The target is a cupin domain-containing protein from Maridesulfovibrio.

Target sequence: MNINETATLFSNGTIEFEGQSKSCCDLPWNQHPAFKGVALKNLLSAAETDGGLSSHIVKIEPGCTLEEHIHEAQWELHEVISGQGTANLSGKKMNYSTGRMTVIPKGCLHSVTAGENGLVILAKFFPGAS

Starting minibinder sequence: MSEEMFNFFVKELLEDFKYEAKRNGLKSVAEVKKYHPRYFKNMSPRLVKEIEKELKKWFKELRKR

Co-folded model of the target and the binder:
């Protein structure tokens, strides 16, 4: 899939925390064990923030789906940083496109399908999920 | 895969399986596996084993109630 410059910058960027730097280009992509065409890069773990938040990048190949799932304990923020697609949030359909942000409340079932150019989402969890 | 990412995927998949089990009245690991055959087909043996272990534990806790 083609990934725009913004998504590349976040995927290979720098995380600053308490005077330390983490290089995201050194972090691995992890294939989702159940959702075909879905990979995650773990940017910031819950352990690093004493449970306050976590963040990862979700990369969805064209036509693939981050299939329906739920986070009982976390609010989630999706920030679309490349591509476009569609989402379903508890039966409500909406478009994802670069620059759009979506808030997913605790207990909200959701799924996301990438369009023909794929989809890259910067995801944040409050409190931290991992 | 790091242990952190493995634990993340276990937690996320368990949340989904528990939610669907409650919603659909599934009472055992076998019923969960029958309800989600594609997910279990796609998971590594290590992940399946951990999920099955945690689901068995969860169903046991529910029956105590």
């Amino acid at each position: 899939m083609n990934i725009n410059e913004t998504a590349t910058l976040f995927s290979n960027g720098t995380i600053e925390f308490e005077g330390q730097s983490k290089s995201c280009c050194d972090l691995p992509w992890n294939q989702h064990p159940a959702f075909k065409g879905v990979a995650l890069k773990n940017l910031l773990s819950a352990a690093e923030t004493d449970g306050g938040l976590s963040s990862h990048i979700v990369k969805i190949e064209p036509g693939c789906t981050l299939e329906e799932h739920i986070h009982e304990a976390q609010w989630e923020l999706h920030e679309v940083i490349s591509g476009q697609g569609t989402a379903n949030l508890s039966g409500k359909k909406m478009n994802y496109s670069t620059g759009r942000m979506t808030v997913i409340p605790k207990g909200c079932l959701h799924s996301v399908t990438a369009g023909e150019n794929g989809l890259v989402i910067l995801a944040k969890f409050f409190p931290g999920a991992s | 895969m790091s242990e952190e990412m493995f634990n993340f995927f276990v937690k996320e998949l368990l949340e989904d399986f528990k939610y669907e089990a409650k919603r659909n009245g599934l009472k055992s690991v076998a019923e969960v596996k029958k309800y989600h055959p594609r997910y279990f087909k796609n998971m590594s043996p290590r992940l399946v084993k951990e999920i099955e272990k945690e689901l068995k534990k969860w169903f046991k806790e529910l029956r105590k109630r």

All structures and binding outcomes described here come from computational prediction, and none has been measured.

## Round 1: position 42

Changing the binder's asparagine 42 to proline is predicted to strengthen binding. In this loop, the asparagine only grazes the target's Pro33 and Ala34, whereas proline rests against Ala34. Its rigid, nonpolar ring may steady the loop beside that small hydrophobic side chain. Nearby, the binder's Tyr39 shifts its hydrogen bond from the target's Glu67 to the backbone of Glu68. Pro42 enters the working design.

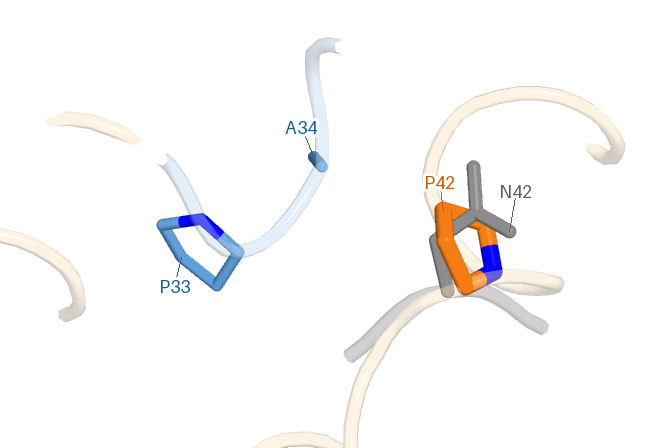
Asparagine 42 to proline, with the old side chain in gray, the new one in orange and the target's Pro33 and Ala34 in blue. Only one of the repeated predictions is pictured each time, with dashes for its possible hydrogen bonds; the text counts only contacts that most of the models share.

## Round 2: position 15

Replacing glutamate 15 with leucine is computed to be unfavorable. From the binder's first helix, the glutamate lies against the target's Ile70 and His71 and hydrogen-bonds to the backbone of Glu72. Leucine cannot form that bond and only brushes Ile70. These contacts seem worth more than relief from the like charge of Glu72, so Glu15 stays.

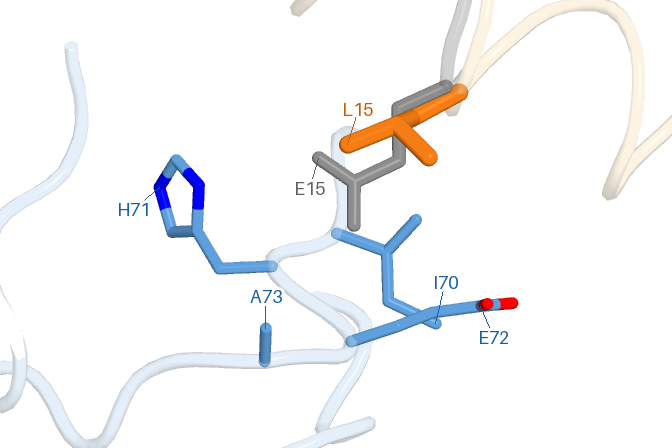
Glutamate 15 to leucine beside target residues Ile70, His71 and Glu72.

## Round 3: positions 1, 8 and 47

With methionine 1 to isoleucine, phenylalanine 8 to leucine and leucine 47 to glutamate, the binder is predicted to bind much more weakly. Position 1 has little contact either way. Phe8, in the first helix, reaches the target's strand residues Leu40 and His56, while leucine sits only against Ala129 and Ser130 at the chain's end. Glu47, in the fourth helix, puts a charge against the target's nonpolar Pro33. Either of the latter changes could be costly, and all three are discarded.

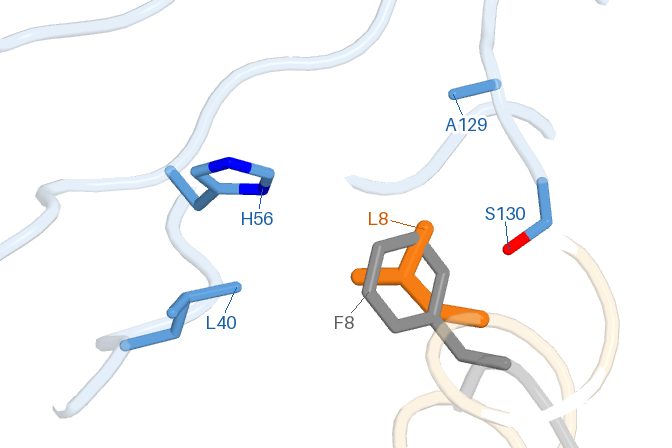
Phenylalanine 8 to leucine among the target's Leu40, His56, Ala129 and Ser130.

## Round 4: position 39

Tyrosine 39 to isoleucine, in the binder's third helix, is predicted to be harmless. Isoleucine keeps the contact with the target's Phe35 but gives up the contact with Glu67 and the hydrogen bond to the Glu68 backbone. That bond apparently adds little. With no clear gain, the working design keeps Tyr39.

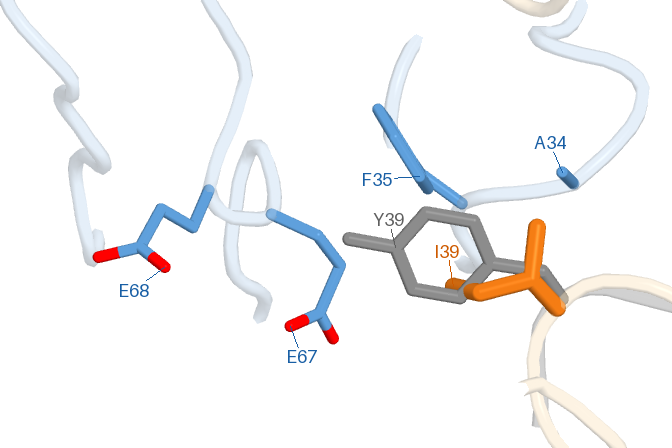
Tyrosine 39 to isoleucine near the target's Phe35, Glu67 and Glu68.

## Round 5: position 19

The variant with tyrosine 19 to phenylalanine scores about level with the working design. Either ring extends from the first helix to cover the target's Ile70 and Leu109. The two residues differ only by a hydroxyl, which suggests that the ring does the useful work on this hydrophobic patch. Tyr19 remains.

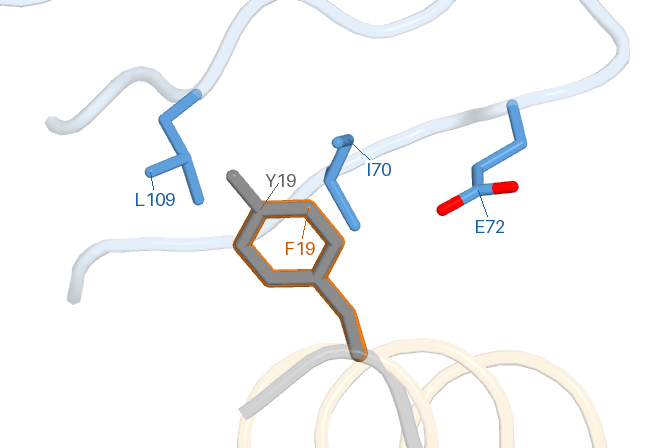
Tyrosine 19 to phenylalanine against the target's Ile70 and Leu109.

## Round 6: position 38

Replacing arginine 38 with isoleucine is predicted to weaken binding. The arginine, in the third helix, forms a salt bridge with the target's Glu67. Isoleucine is short and uncharged, and makes only glancing contact with the target's Ala34. The binder's Tyr39 also settles onto Ala34, but this apparently cannot make up for the lost charge pair. Arg38 is retained.

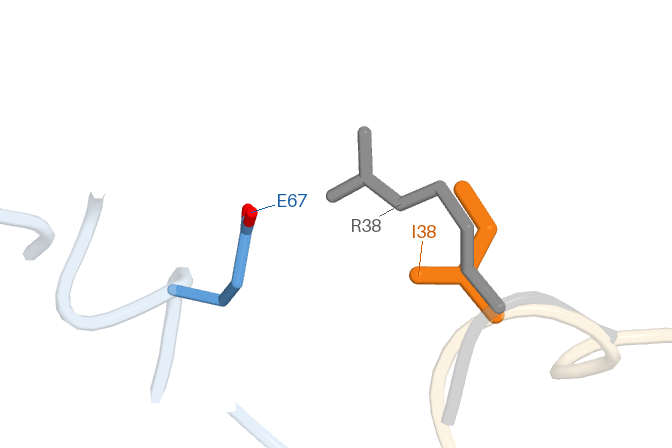
Arginine 38 to isoleucine beside the target's Glu67.

## Round 7: position 39

Tyrosine 39 to histidine is predicted to leave binding about the same. The smaller ring leaves the target's Phe35, Glu67 and Glu68 and leans on Ala34, while the binder's Glu12 switches its hydrogen bond from the target's His71 to His32. Together with round 4, this suggests that no particular contact of Tyr39 is essential. The working design is unchanged.

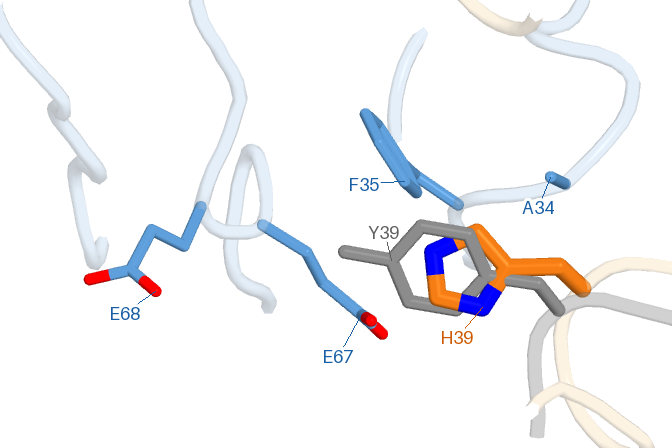
Tyrosine 39 to histidine near the target's Ala34, Phe35, Glu67 and Glu68.

## Round 8: positions 1, 5 and 9

The combination of methionine 1 to threonine, methionine 5 to histidine and phenylalanine 9 to glutamine is computed to be strongly unfavorable. In the working design's first helix, Met5 lies against the target's Asn30 and Asn42, and Phe9 nestles among its Asn30, His32, Pro33 and Leu40. The variant cannot be placed reliably on the target, so its contacts are unknown. Making this hydrophobic face polar is a plausible cause, though no single replacement can be blamed. None is kept.

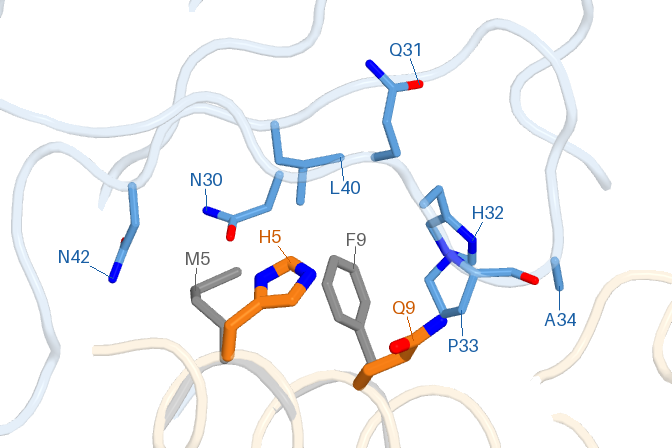
Phenylalanine 9 to glutamine and methionine 5 to histidine, laid onto the earlier design's pose near the target's Asn30, His32, Pro33, Leu40 and Asn42.

## Round 9: positions 9, 22 and 47

A variant carrying phenylalanine 9 to threonine, lysine 22 to tyrosine and leucine 47 to tyrosine scores far below the working design. Its position on the target is too uncertain to read contacts from. Threonine is probably too small to fill the space of Phe9, and tyrosine may fit poorly where Leu47 meets the target's Pro33. Lys22 has only a faint contact to lose, with the target's Glu72. The effects cannot be separated, and the set is dropped.

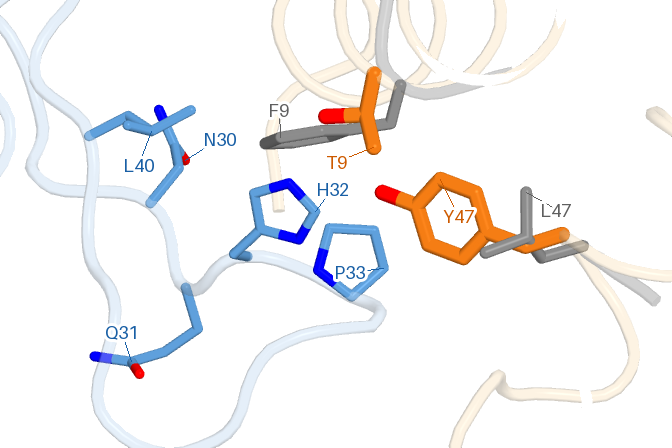
Phenylalanine 9 to threonine and leucine 47 to tyrosine near the target's Asn30, His32, Pro33 and Leu40.

## Round 10: position 16

Aspartate 16 to leucine is predicted to be helpful. The aspartate, in the first helix, touches the target's His69 and hydrogen-bonds to the backbone of Ile70. Leucine gives up that bond and lies along Glu68 and His69. Removing a negative charge beside an acidic loop, while adding nonpolar contact, may explain the gain.

The binder's neighboring residues adjust too: Glu12 moves its hydrogen bond from the target's His71 to His32 and leans on His69, while Glu15 draws away from His71. Leu16 is carried forward.

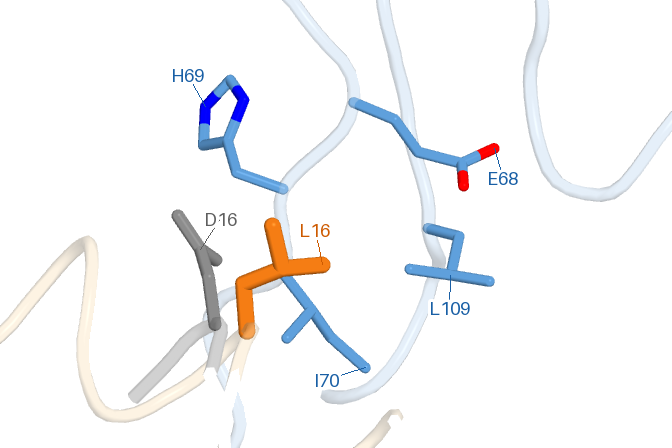
Aspartate 16 to leucine beside the target's Glu68, His69 and Ile70.

## Round 11: position 47

With leucine 47 to glutamine, the binder is predicted to bind more weakly. Both side chains meet the target's Pro33, and the binder's Leu13 even gains contact with the target's His32, so the contacts alone do not explain the result. A polar amide is probably a poorer partner for the proline ring, which would also fit the glutamate in round 3. Leu47 stays.

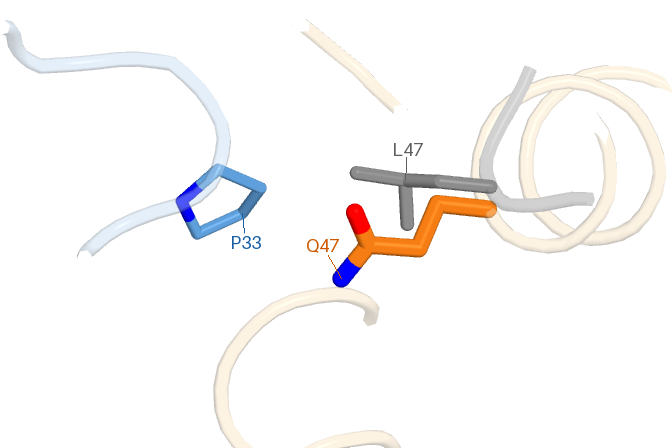
Leucine 47 to glutamine against the target's Pro33.

## Round 12: position 9

Changing phenylalanine 9 to methionine is predicted to be harmful. Methionine still reaches the target's His32, Pro33 and Leu40 but loses Asn30. As this replacement comes alone, it suggests that hydrophobicity is not enough here and that a broad, rigid ring fills the site better. Rounds 8 and 9, which also remove the ring, agree with that reading. Phe9 is kept.

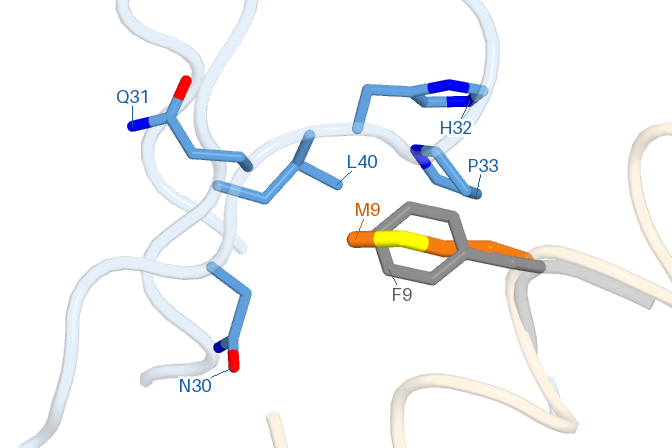
Phenylalanine 9 to methionine among the target's Asn30, His32, Pro33 and Leu40.

## Round 13: position 43

Methionine 43 to tyrosine scores below the working design. The methionine, in a binder loop, only skims the target's Pro33 and Ala34, while tyrosine presses on Pro33. The binder's Arg38 and Tyr39 also gain hydrogen bonds, to the target's Ala34 backbone and Glu67 respectively. However, Pro42 loses its seat on Ala34, so the new ring may disturb the fit of the loop. Met43 remains.

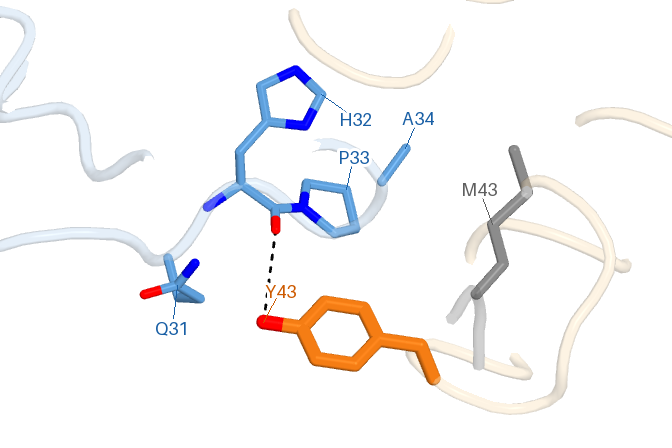
Methionine 43 to tyrosine beside the target's Pro33 and Ala34.

## Round 14: positions 8, 11 and 43

Together, phenylalanine 8 to isoleucine, lysine 11 to glutamate and methionine 43 to isoleucine are predicted to weaken binding greatly. Ile8 no longer reaches the target's Leu40 and His56, making only light contacts with its Asn42, Ala129 and Ser130. Glu11 touches Ser130 but lacks the lysine's hydrogen bond to that residue's backbone. Ile43 meets the target's Pro33, and the binder's Pro42 again leaves Ala34. Any of these losses could contribute, and new hydrogen bonds from the binder's Glu4 and Tyr39 do not appear to offset them. The working design stands.

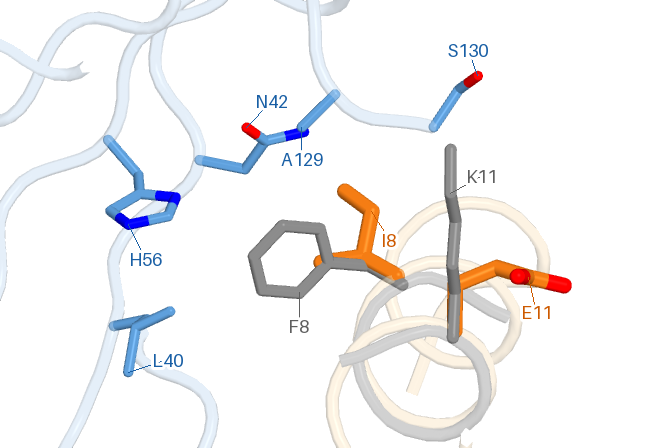
Phenylalanine 8 to isoleucine and lysine 11 to glutamate near the target's Leu40, His56, Ala129 and Ser130.

## Round 15: positions 12, 15 and 19

Changing glutamate 12 to asparagine, glutamate 15 to lysine and tyrosine 19 to isoleucine is computed to be highly unfavorable. Asn12 loses the hydrogen bond to the target's His32 and the contact with His69. Lys15 loses the bond to the target's Glu72 backbone and forms no salt bridge in return. Ile19 keeps the target's Ile70 but misses Leu109. The first helix seems to loosen at several points at once, so the cost cannot be assigned to one. All three are set aside.

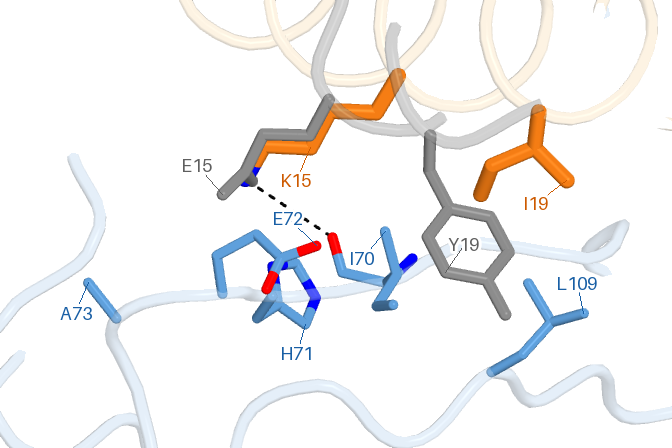
Glutamate 15 to lysine and tyrosine 19 to isoleucine along the target's Ile70, His71, Glu72 and Leu109.

## Round 16: positions 8, 20 and 22

With phenylalanine 8 to tyrosine, glutamate 20 to lysine and lysine 22 to arginine, all in the first helix, the binder is predicted to bind more tightly. Tyr8 keeps an aromatic ring against the target's His56 and Ala129, trading Leu40 for Ser130. Lys20 turns a like-charge encounter with the target's Glu68 into a salt bridge. Arg22 forms another with the target's Glu72, where the lysine had no stable contact. Better charge matching is an appealing explanation, but none of these replacements is tested alone. All three join the working design.

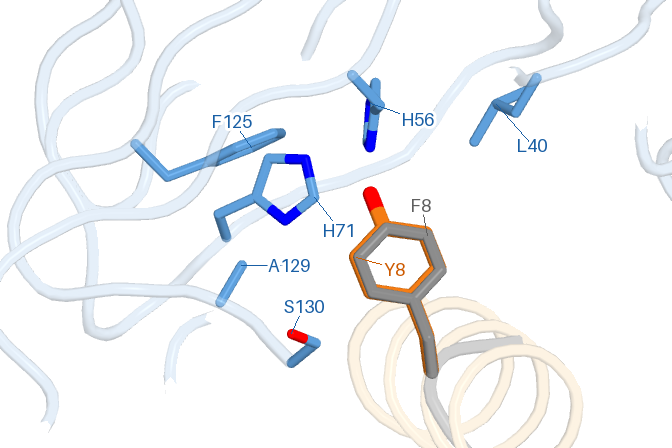
Phenylalanine 8 to tyrosine among the target's Leu40, His56, Ala129 and Ser130.

## Round 17: position 19

Tyrosine 19 to arginine is computed to be unfavorable. Arginine keeps contact with the target's Leu109 but leaves Ile70. The binder's Glu15 also loses its bond to the target's Glu72 backbone, and Leu16 slides from the target's Glu68 and His69 to Phe35. Despite the acidic residues nearby, this spot seems to prefer a ring spanning both hydrophobic side chains, as in round 5. Tyr19 stays.

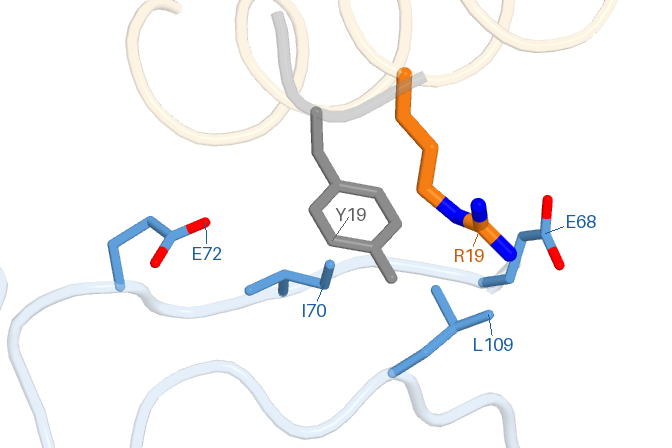
Tyrosine 19 to arginine near the target's Glu68, Ile70, Glu72 and Leu109.

## What the predictions favor

The best design overall is the one from round 16, carrying Tyr8, Leu16, Lys20, Arg22 and Pro42. It scores far above the starting design, and its interface is predicted with confidence.

Final sequence: MSEEMFNYFVKELLELFKYKARRNGLKSVAEVKKYHPRYFKPMSPRLVKEIEKELKKWFKELRKR

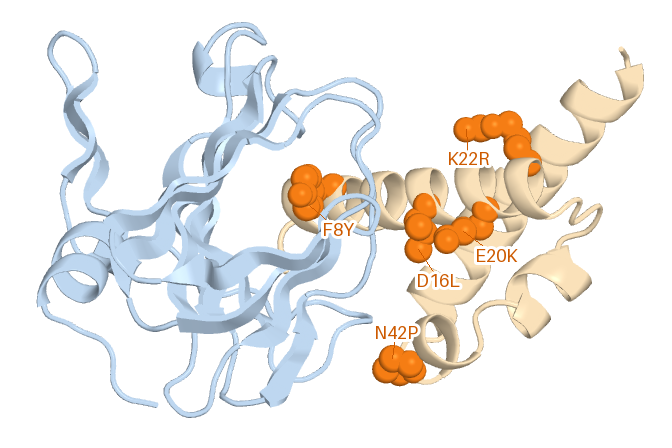
The whole final complex, with the target in pale blue, the binder in pale orange and side chains that differ from the start as orange spheres.

The binder's first helix carries most of the modelled interface, and the predictions favor aromatic rings along it. Phe9 suits the site formed by the target's Asn30, His32, Pro33 and Leu40, with the binder's Met5 alongside. Tyrosine or phenylalanine at position 19 covers the target's Ile70 and Leu109. A ring also looks preferable at position 8, against the target's His56, although that position changes only alongside others.

Along the target's acidic loop, the predictions favor Arg38 opposite Glu67 and leucine over aspartate at position 16. Lys20 and Arg22, opposite the target's Glu68 and Glu72, are supported only as part of a group. Some of the binder's acidic residues still appear useful: Glu15 bonds to the target's Glu72 backbone and, with less direct evidence of benefit, Glu12 bonds to its His32.

Around the target's Pro33 and Ala34, the favored binder residues are Pro42, Met43 and Leu47, while position 39 tolerates isoleucine or histidine. The changes to avoid are removing the rings at positions 8, 9 and 19, making position 47 polar, putting tyrosine at 43, and trading the polar contacts of Glu15 or Arg38 for hydrophobic side chains.